# Swaps in a nanobody against UPF0122 protein ANASTE_02294

The target is UPF0122 protein ANASTE_02294 from Anaerofustis.

Target sequence: MEKYFKMSYLIDIYSSLLTDKQLKVLEYYYNDDISLSEIASMLNISRQGVYDTLKRAEKIISEYDDKLNLLEKYERNIELIDKLEGLCEDKESLSLIKEIRENL

Starting nanobody (numbered sequentially, not by an antibody scheme): QLQLVESGGGLVQAGGSLRLSCTASGRTRVMGWFRQGPGKEREFVALIDVDRGRTYYADSVKGRFTISRDNAKNTLYLQMNSLKSEDTAVYYCAADTRLRFPFSAFAYWGKGTRVTVSS

This is the structural model for those sequences.
């Protein structure tokens, strides 16, 4: 279950690296819990073709996230900003924090 | 800094139902339930993504347990139906202020609430 949760975020982050077909297969499988056989029927391709597409797309995401670690970096920054917001009371600091949050 | 307080544990007959609650003292990014049965390692039960509202379940509880959250009360629930003797455990509320992997590495944990399912 942890892989499904994590992949749902990784798909959003790295979607621009994927073909439209790859993105659809990942979203159906990880976000919508649709079986490989059902995806094959929906896309009018073989089950093996769906499996191969899924594994290629997973590899692209995994290799890029191993190098870039964008999900972890984003989540770390949100945590730090939340903590900093809790330490600040002045309007100027809170306004800057809001701007930083909007640009993440 | 974040405090988690569980409640709702108790003794219940097999086939029965029980509802657990967990109140968080502050903002959470992710919240979930784990359990530790007698002589077993702590295991994942269910999780809710606070931002997206999506829920995730261990295969052993899927279809029987329902995780939910009341945003206004900052309270996490676990509705447990069709309880079995193997569901007997101490149930822990867990949370984090960011997504953290693995789930066992969440930063904040409650003290736990005991659930006993008798046959």
């Amino acid at each position: 279950m942890e892989k499904y949760f994590k992949m749902s975020y990784l798909i959003d982050i790295y979607s621009s690296l994927l073909t439209d077909k790859q993105l659809k297969v990942l979203e159906y499988y990880y976000n919508d819990d649709i079986s490989l056989s059902e995806i094959a029927s929906m896309l009018n391709i073989s089950r093996q073709g769906v499996y191969d597409t899924l594994k290629r797309a997973e590899k692209i995401i995994s290799e890029y996230d191993d190098k870039l670690n964008l999900l972890e970096k984003y989540e770390r920054n949100i945590e730090l900003i939340d903590k900093l917001e809790g330490l600040c009371e002045d309007k100027e600091s809170l306004s800057l924090i809001k701007e930083i949050r909007e640009n993440l | 800094q974040l405090q988690l307080v569980e409640s709702g544990g108790g003794l219940v007959q097999a086939g029965g139902s029980l509802r657990l609650s967990c109140t968080a003292s502050g903002r959470t990014r992710v919240m979930g339930w784990f359990r530790q049965g007698p002589g077993k390692e702590r295991e994942f039960v269910a999780l809710i993504d606070v931002d997206r509202g999506r829920t995730y379940y261990a295969d052993s509880v899927k279809g029987r347990f329902t995780i939910s959250r009341d945003n206004a009360k900052n309270t996490l629930y676990l509705q447990m139906n069709s309880l079995k003797s193997e569901d007997t455990a101490v149930y822990y509320c867990a949370a984090d202020t960011r997504l953290r992997f693995p789930f066992s590495a969440f930063a904040y944990w409650g003290k736990g609430t005991r659930v006993t399912v008798s046959s």

All structures and binding outcomes here come from prediction, and none has been measured.

## R52->K and L99->F

With R52->K and L99->F in the binder, predicted affinity is about unchanged. K52 keeps the packing against target Y9 and the salt bridge to target D12, but loses arginine's hydrogen bond to the backbone of target S8. F99 meets target F5, Y9 and E75 as leucine does, suggesting room for either large hydrophobic side chain. The starting design remains the current lead.

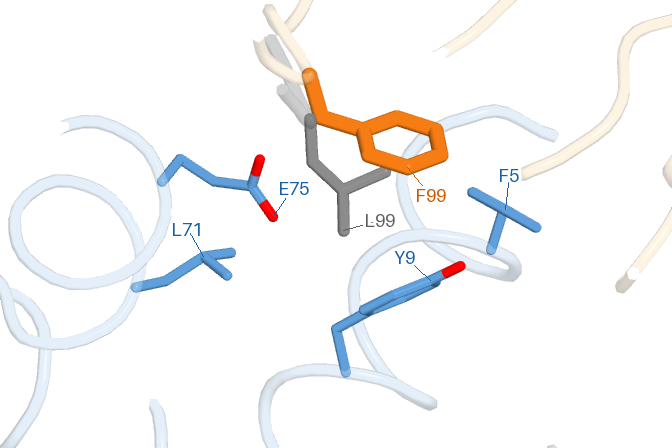
L99->F beside target F5, Y9, L71 and E75, with the old side chain gray, the new one orange and target residues blue. Only one of the repeated predictions is pictured each time, with dashes for its possible hydrogen bonds; the discussion ignores those that don't recur across predictions.

## D49->N and R98->G

The mutant carrying D49->N and R98->G is predicted to bind worse. In the current lead, binder D49 lies against target F5 and Y9 and hydrogen-bonds to the latter, while binder R98 forms salt bridges with target E72 and E79. The mutant cannot be placed reliably on the target. Each swap removes a charge from a polar contact, and either could be responsible.

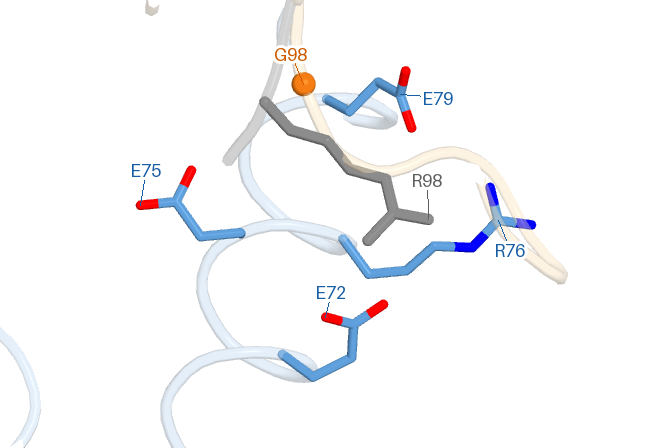
R98->G overlaid on the current lead's pose, with target E72, E75, R76 and E79.

## R29->W and R52->H

Predicted affinity falls with R29->W and R52->H. Both binder arginines touch target Y9 and pair with an acid, R29 with target E75 and R52 with target D12. The new contacts are uncertain, but neither tryptophan nor a mostly neutral histidine is likely to replace those salt bridges.

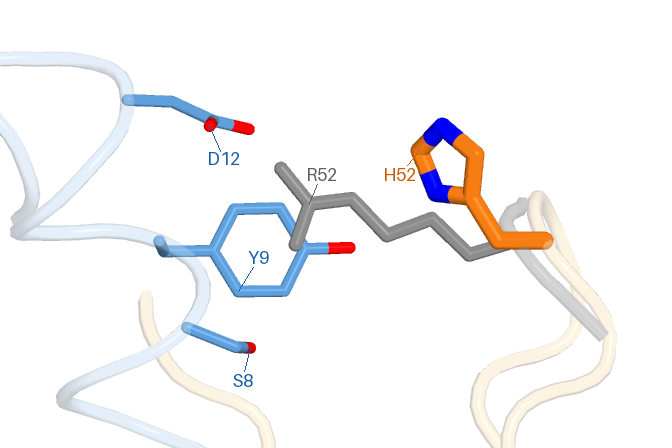
R52->H overlaid on the current lead's pose, near target S8, Y9 and D12.

## V30->I and F106->L

Together, V30->I and F106->L give a poorer predicted binder. Binder V30 only grazes target F5, and binder F106 has no consistent contact with the target. The mutant has no dependable pose, so the contacts leave this loss unexplained.

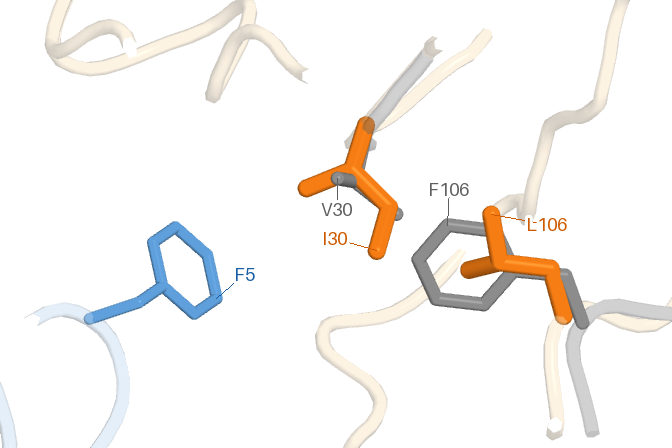
V30->I and F106->L superimposed on the current lead's pose, with target F5.

## R100->S and P102->K

The mutant with R100->S and P102->K is predicted to bind far better. Binder R100 gives up a salt bridge to target E79, and the serine only brushes target F5. Position 102 makes marginal contact with target E2 before and after. Between the swaps, however, binder F101 gains packing against target Y9 and L71, while elsewhere binder R54 loses a hydrogen bond to target N31.

Replacing a bulky arginine and a rigid proline may let the loop seat F101 more fully, although neither swap can be credited alone. This mutant becomes the current lead, and both swaps are carried forward.

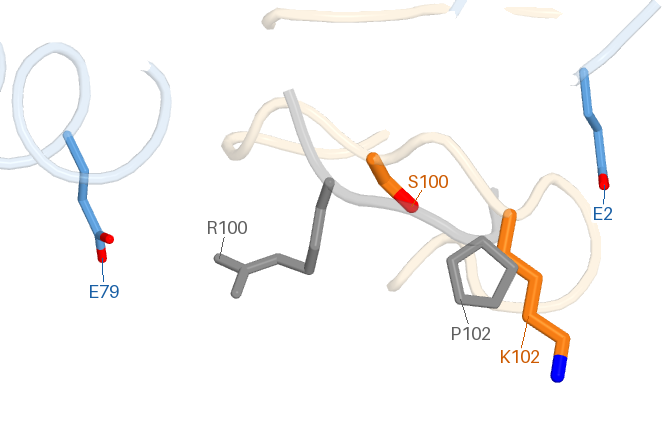
R100->S and P102->K with target E2 and E79.

## R27->Q and Y56->V

Combining R27->Q with Y56->V is predicted to be very harmful. Q27 removes a positive charge from beside target R101 but forms no lasting contact. Binder Y56 rests against target M1, Y4 and F5 and hydrogen-bonds to target S8, whereas valine reaches only M1 and F5. Binder R52 also loses its bond to the S8 backbone. Losing the tyrosine's reach and hydroxyl probably outweighs any relief of charge repulsion.

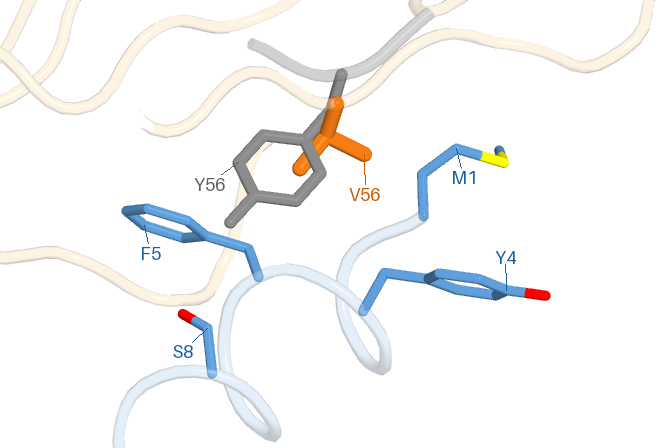
Y56->V with target M1, Y4, F5 and S8.

## D49->P and R52->L

With D49->P and R52->L, predicted affinity falls sharply. In the current lead, binder D49 hydrogen-bonds to target Y9, and binder R52 engages target S8, Y9 and D12. No reliable complex emerges for the mutant. Neither new side chain can form hydrogen bonds or salt bridges, and proline may also distort the binder's backbone.

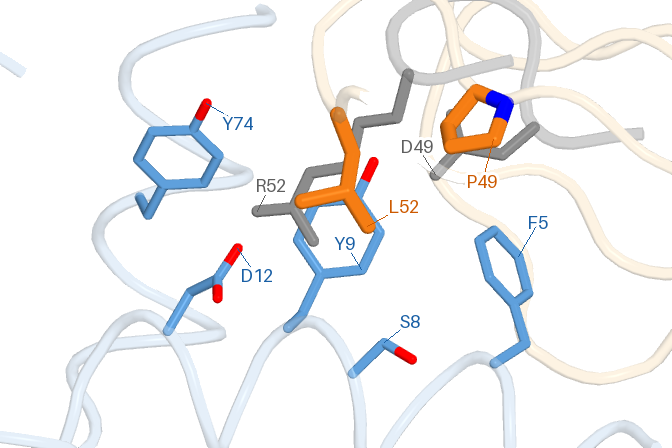
R52->L and D49->P with target F5, S8, Y9, D12 and Y74.

## V30->I and R52->K

The pairing of V30->I and R52->K is inferior to the current lead by the score. I30 sits against target F5, as valine now does. K52 retains target Y9 and D12 but again misses the S8 backbone, and binder R54 loses a hydrogen bond to the backbone of target N31. Since lysine is tolerated alongside L99->F in the starting design, suspicion leans toward isoleucine, though the backgrounds differ.

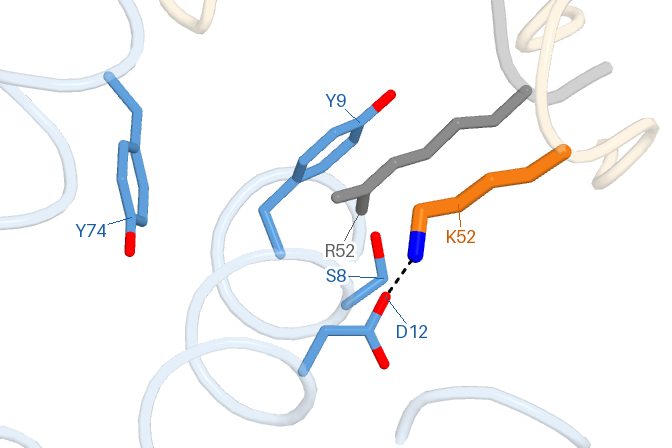
R52->K with target S8, Y9, D12 and Y74.

## V30->Y and F101->Q

Swapping V30->Y and F101->Q yields a far poorer predicted binder. Binder F101 lies among target F5, K6, Y9 and L71, and binder V30 also touches F5. The mutant's placement is uncertain. Polar glutamine is probably ill suited to this largely hydrophobic patch, and tyrosine may be too large for position 30.

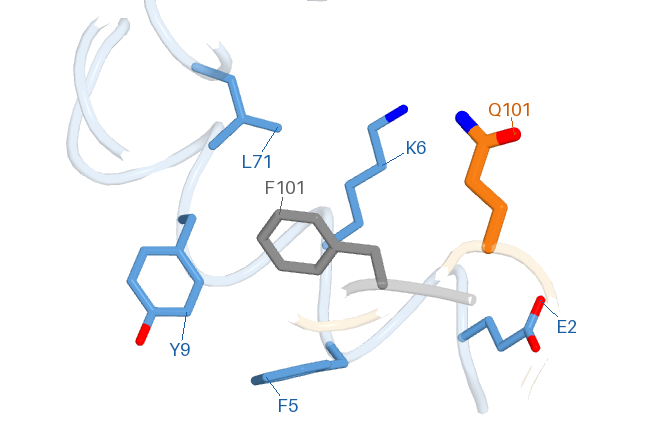
F101->Q overlaid on the current lead's pose, with target E2, F5, K6, Y9 and L71.

## R54->Y and L99->H

The mutant bearing R54->Y and L99->H is predicted to bind much worse. Binder R54 lies against target N31 and hydrogen-bonds to its backbone, while binder L99 contacts target Y9 and E75. Without a trustworthy pose the cause remains open: tyrosine may not reproduce the backbone bond, or histidine may be too polar for a position that accepts leucine and phenylalanine.

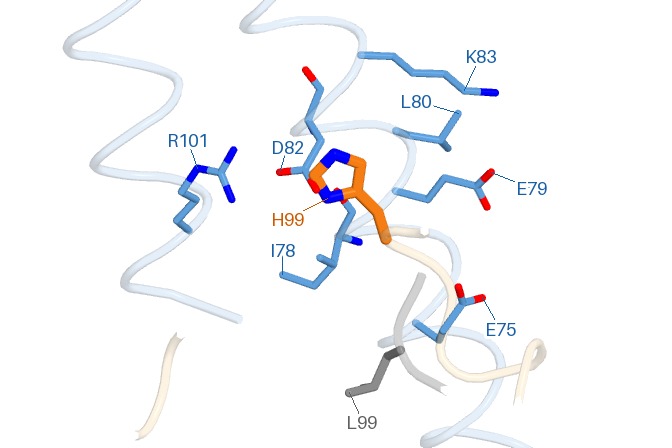
L99->H superimposed on the current lead's pose, with target residues including E75, I78, E79 and D82.

## L47->K and R52->K

Predicted affinity falls steeply when L47->K accompanies R52->K. Binder L47 normally rests on target F5, and binder R52 spans target S8, Y9 and D12. The mutant finds no convincing binding position. Earlier mutants containing K52 fare less badly, so placing a charge against the target F5 ring is the likelier problem.

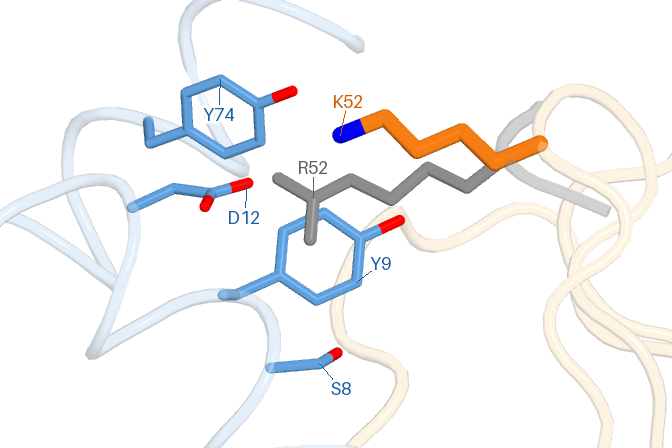
R52->K overlaid on the current lead's pose, with target S8, Y9, D12 and Y74.

## V30->I and K102->R

The combination of V30->I and K102->R is predicted to be harmful. Binder position 30 still meets target F5, and position 102 still only skims target E2, so the contacts offer no explanation. Every mutant so far containing I30 is inferior by the score, which hints that its extra methyl group fits poorly.

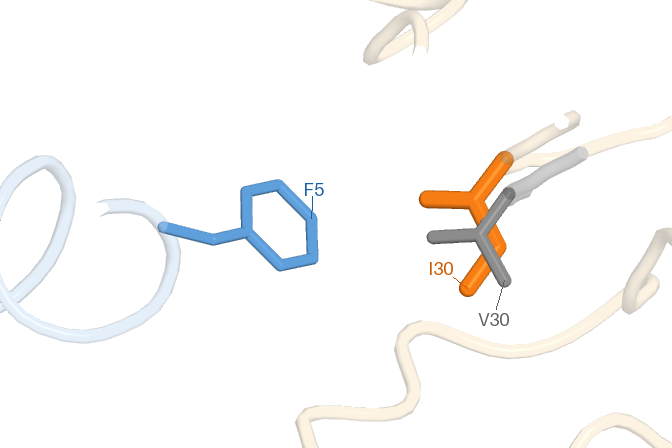
V30->I beside target F5.

## R54->N and F101->M

With R54->N and F101->M, the mutant is far inferior by the score. The swaps affect binder R54's hold on target N31 and binder F101's packing against target F5, K6, Y9 and L71. The new contacts cannot be assigned reliably. Flexible methionine may be a poor substitute for a flat ring, but the shorter side chain at 54 could also contribute.

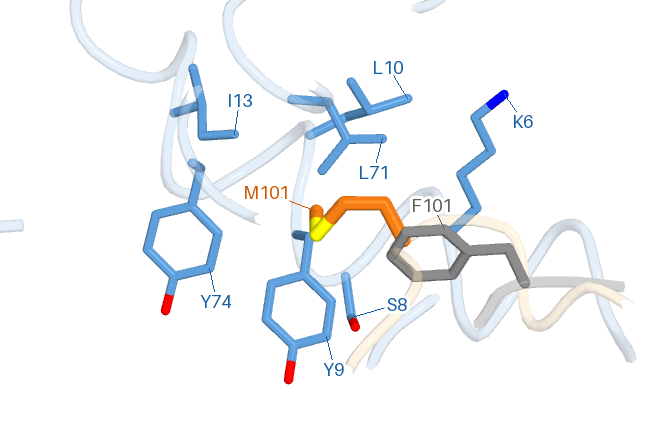
F101->M overlaid on the current lead's pose, with target residues including K6, Y9, L71 and Y74.

## A105->E and F106->L

Predicted affinity rises with A105->E and F106->L. Neither binder position contacts the target consistently, before or after, and binder R54 loses its hydrogen bond to the backbone of target N31. The contacts therefore do not explain the gain, though an indirect effect on loop shape is possible. F106->L also appears in a poorer predicted binder, alongside V30->I, so its own contribution is unclear. This mutant becomes the current lead, adding both swaps to S100 and K102.

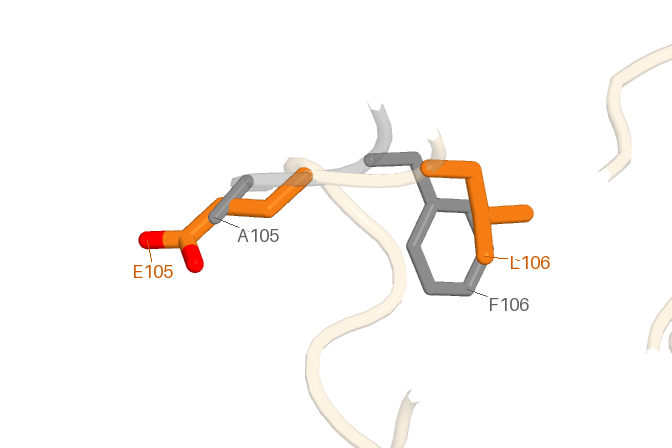
A105->E and F106->L, with no target residue near enough to be drawn.

## V30->L and R98->K

The mutant with V30->L and R98->K is predicted to bind worse than the current lead. L30 maintains contact with target F5, and K98 adds a salt bridge to its packing against target E79. Binder R52 gains a hydrogen bond to target S8, and binder L99 gains contact with target E75.

Binder R29, however, loses its packing against target I78 and its salt bridge to target D82, along with an unfavorable approach to target R101. Those lost attractions, or crowding at position 30, may outweigh the gains.

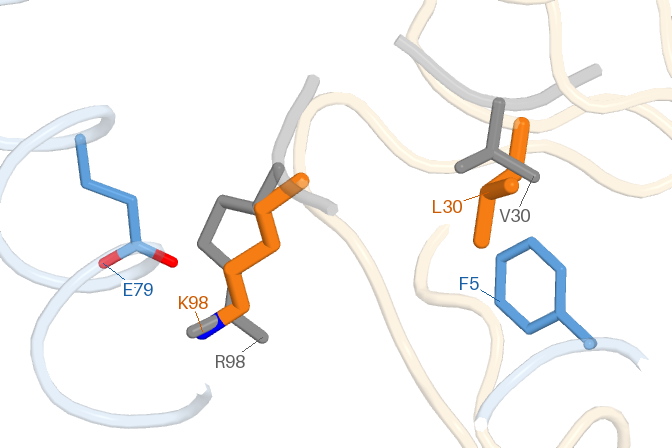
R98->K and V30->L with target F5 and E79.

## V30->A and K102->R

Pairing V30->A with K102->R is predicted to be harmless but brings no clear gain, so the current lead stays. A30 still reaches target F5. R102 trades a glancing contact with target E2 for packing and a hydrogen bond with target Y4, and binder R27 gains a salt bridge to target D82. Meanwhile, binder Y56 loses its packing against target M1 and Y4. These changes may roughly cancel.

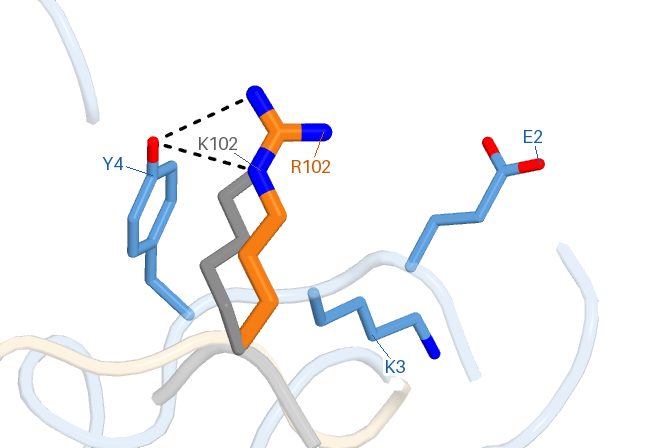
K102->R with target E2, K3 and Y4, the earlier binder overlaid on the mutant's pose.

## S100->R and K102->R

Introducing S100->R and K102->R produces a poorer predicted binder. Contacts remain faint, with target F5 at binder position 100 and target E2 at 102, and do not account for the drop. The restored R100 does not recover its salt bridge to target E79. Because R102 is tolerated alongside V30->A, arginine at 100 is the more plausible cause.

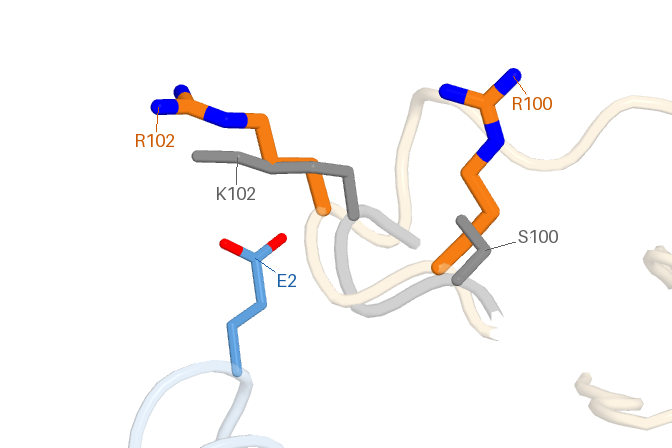
S100->R and K102->R with target E2.

## L47->I and L99->V

The swaps L47->I and L99->V are together predicted to be harmful. I47 loses leucine's steady contact with target F5. V99 keeps target F5 and Y9 but no longer reaches Y74, and binder R29 comes away from target I78. Both new side chains branch close to the backbone and seem to fit this aromatic surface less well than leucine.

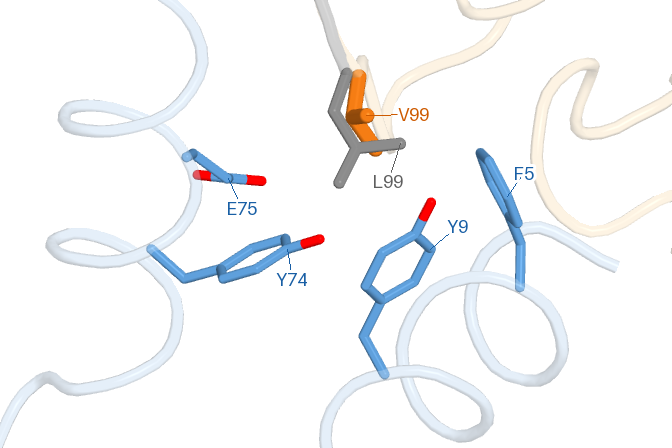
L99->V with target F5, Y9, Y74 and E75.

## The design with R100->S, P102->K, A105->E and F106->L

The best design overall carries these four swaps. It is predicted to bind far better than the starting nanobody, and its interface is modelled with confidence.

Final sequence: QLQLVESGGGLVQAGGSLRLSCTASGRTRVMGWFRQGPGKEREFVALIDVDRGRTYYADSVKGRFTISRDNAKNTLYLQMNSLKSEDTAVYYCAADTRLSFKFSELAYWGKGTRVTVSS

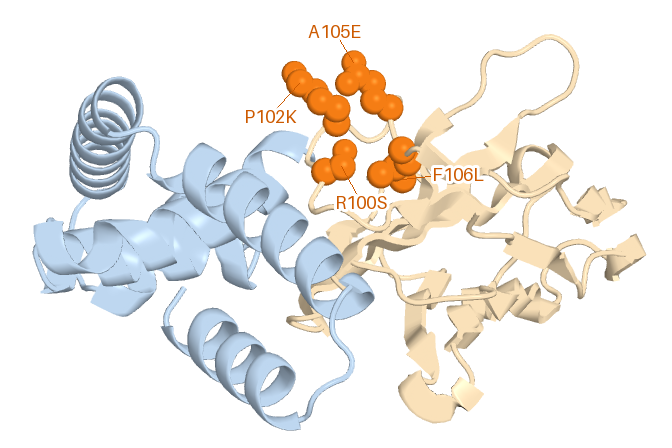
The whole final complex, with the target pale blue, the binder pale orange and side chains that differ from the start as orange spheres.

## What the predictions favor against this target

The predictions favor hydrophobic cover over target F5 and Y9. Binder L99 and F101 contact both rings, while V30, L47, Y56 and F103 also surround F5. The preferred side chains appear to be leucine at 47, tyrosine at 56, leucine or phenylalanine at 99, phenylalanine at 101, and valine or alanine at 30.

Around that core, the favored design has polar partners: binder D49 for target Y9, R52 for target S8 and D12, and R27, R29 and K62 for target E85, D82 and D33 respectively. It also retains binder R54 and R98, against target N31 and E79. The binder pairs S100 with K102 and E105 with L106 are predicted to be helpful despite little direct contact, so the loop around F101 deserves attention beyond the residues that touch the target.

The predictions argue against enlarging binder position 30, putting polar or charged side chains at 47, 99 or 101, shortening 56 or 99, removing the charges at 49 and 52, and restoring arginine at 100. Because every mutant carries two swaps, each single-position preference remains an inference.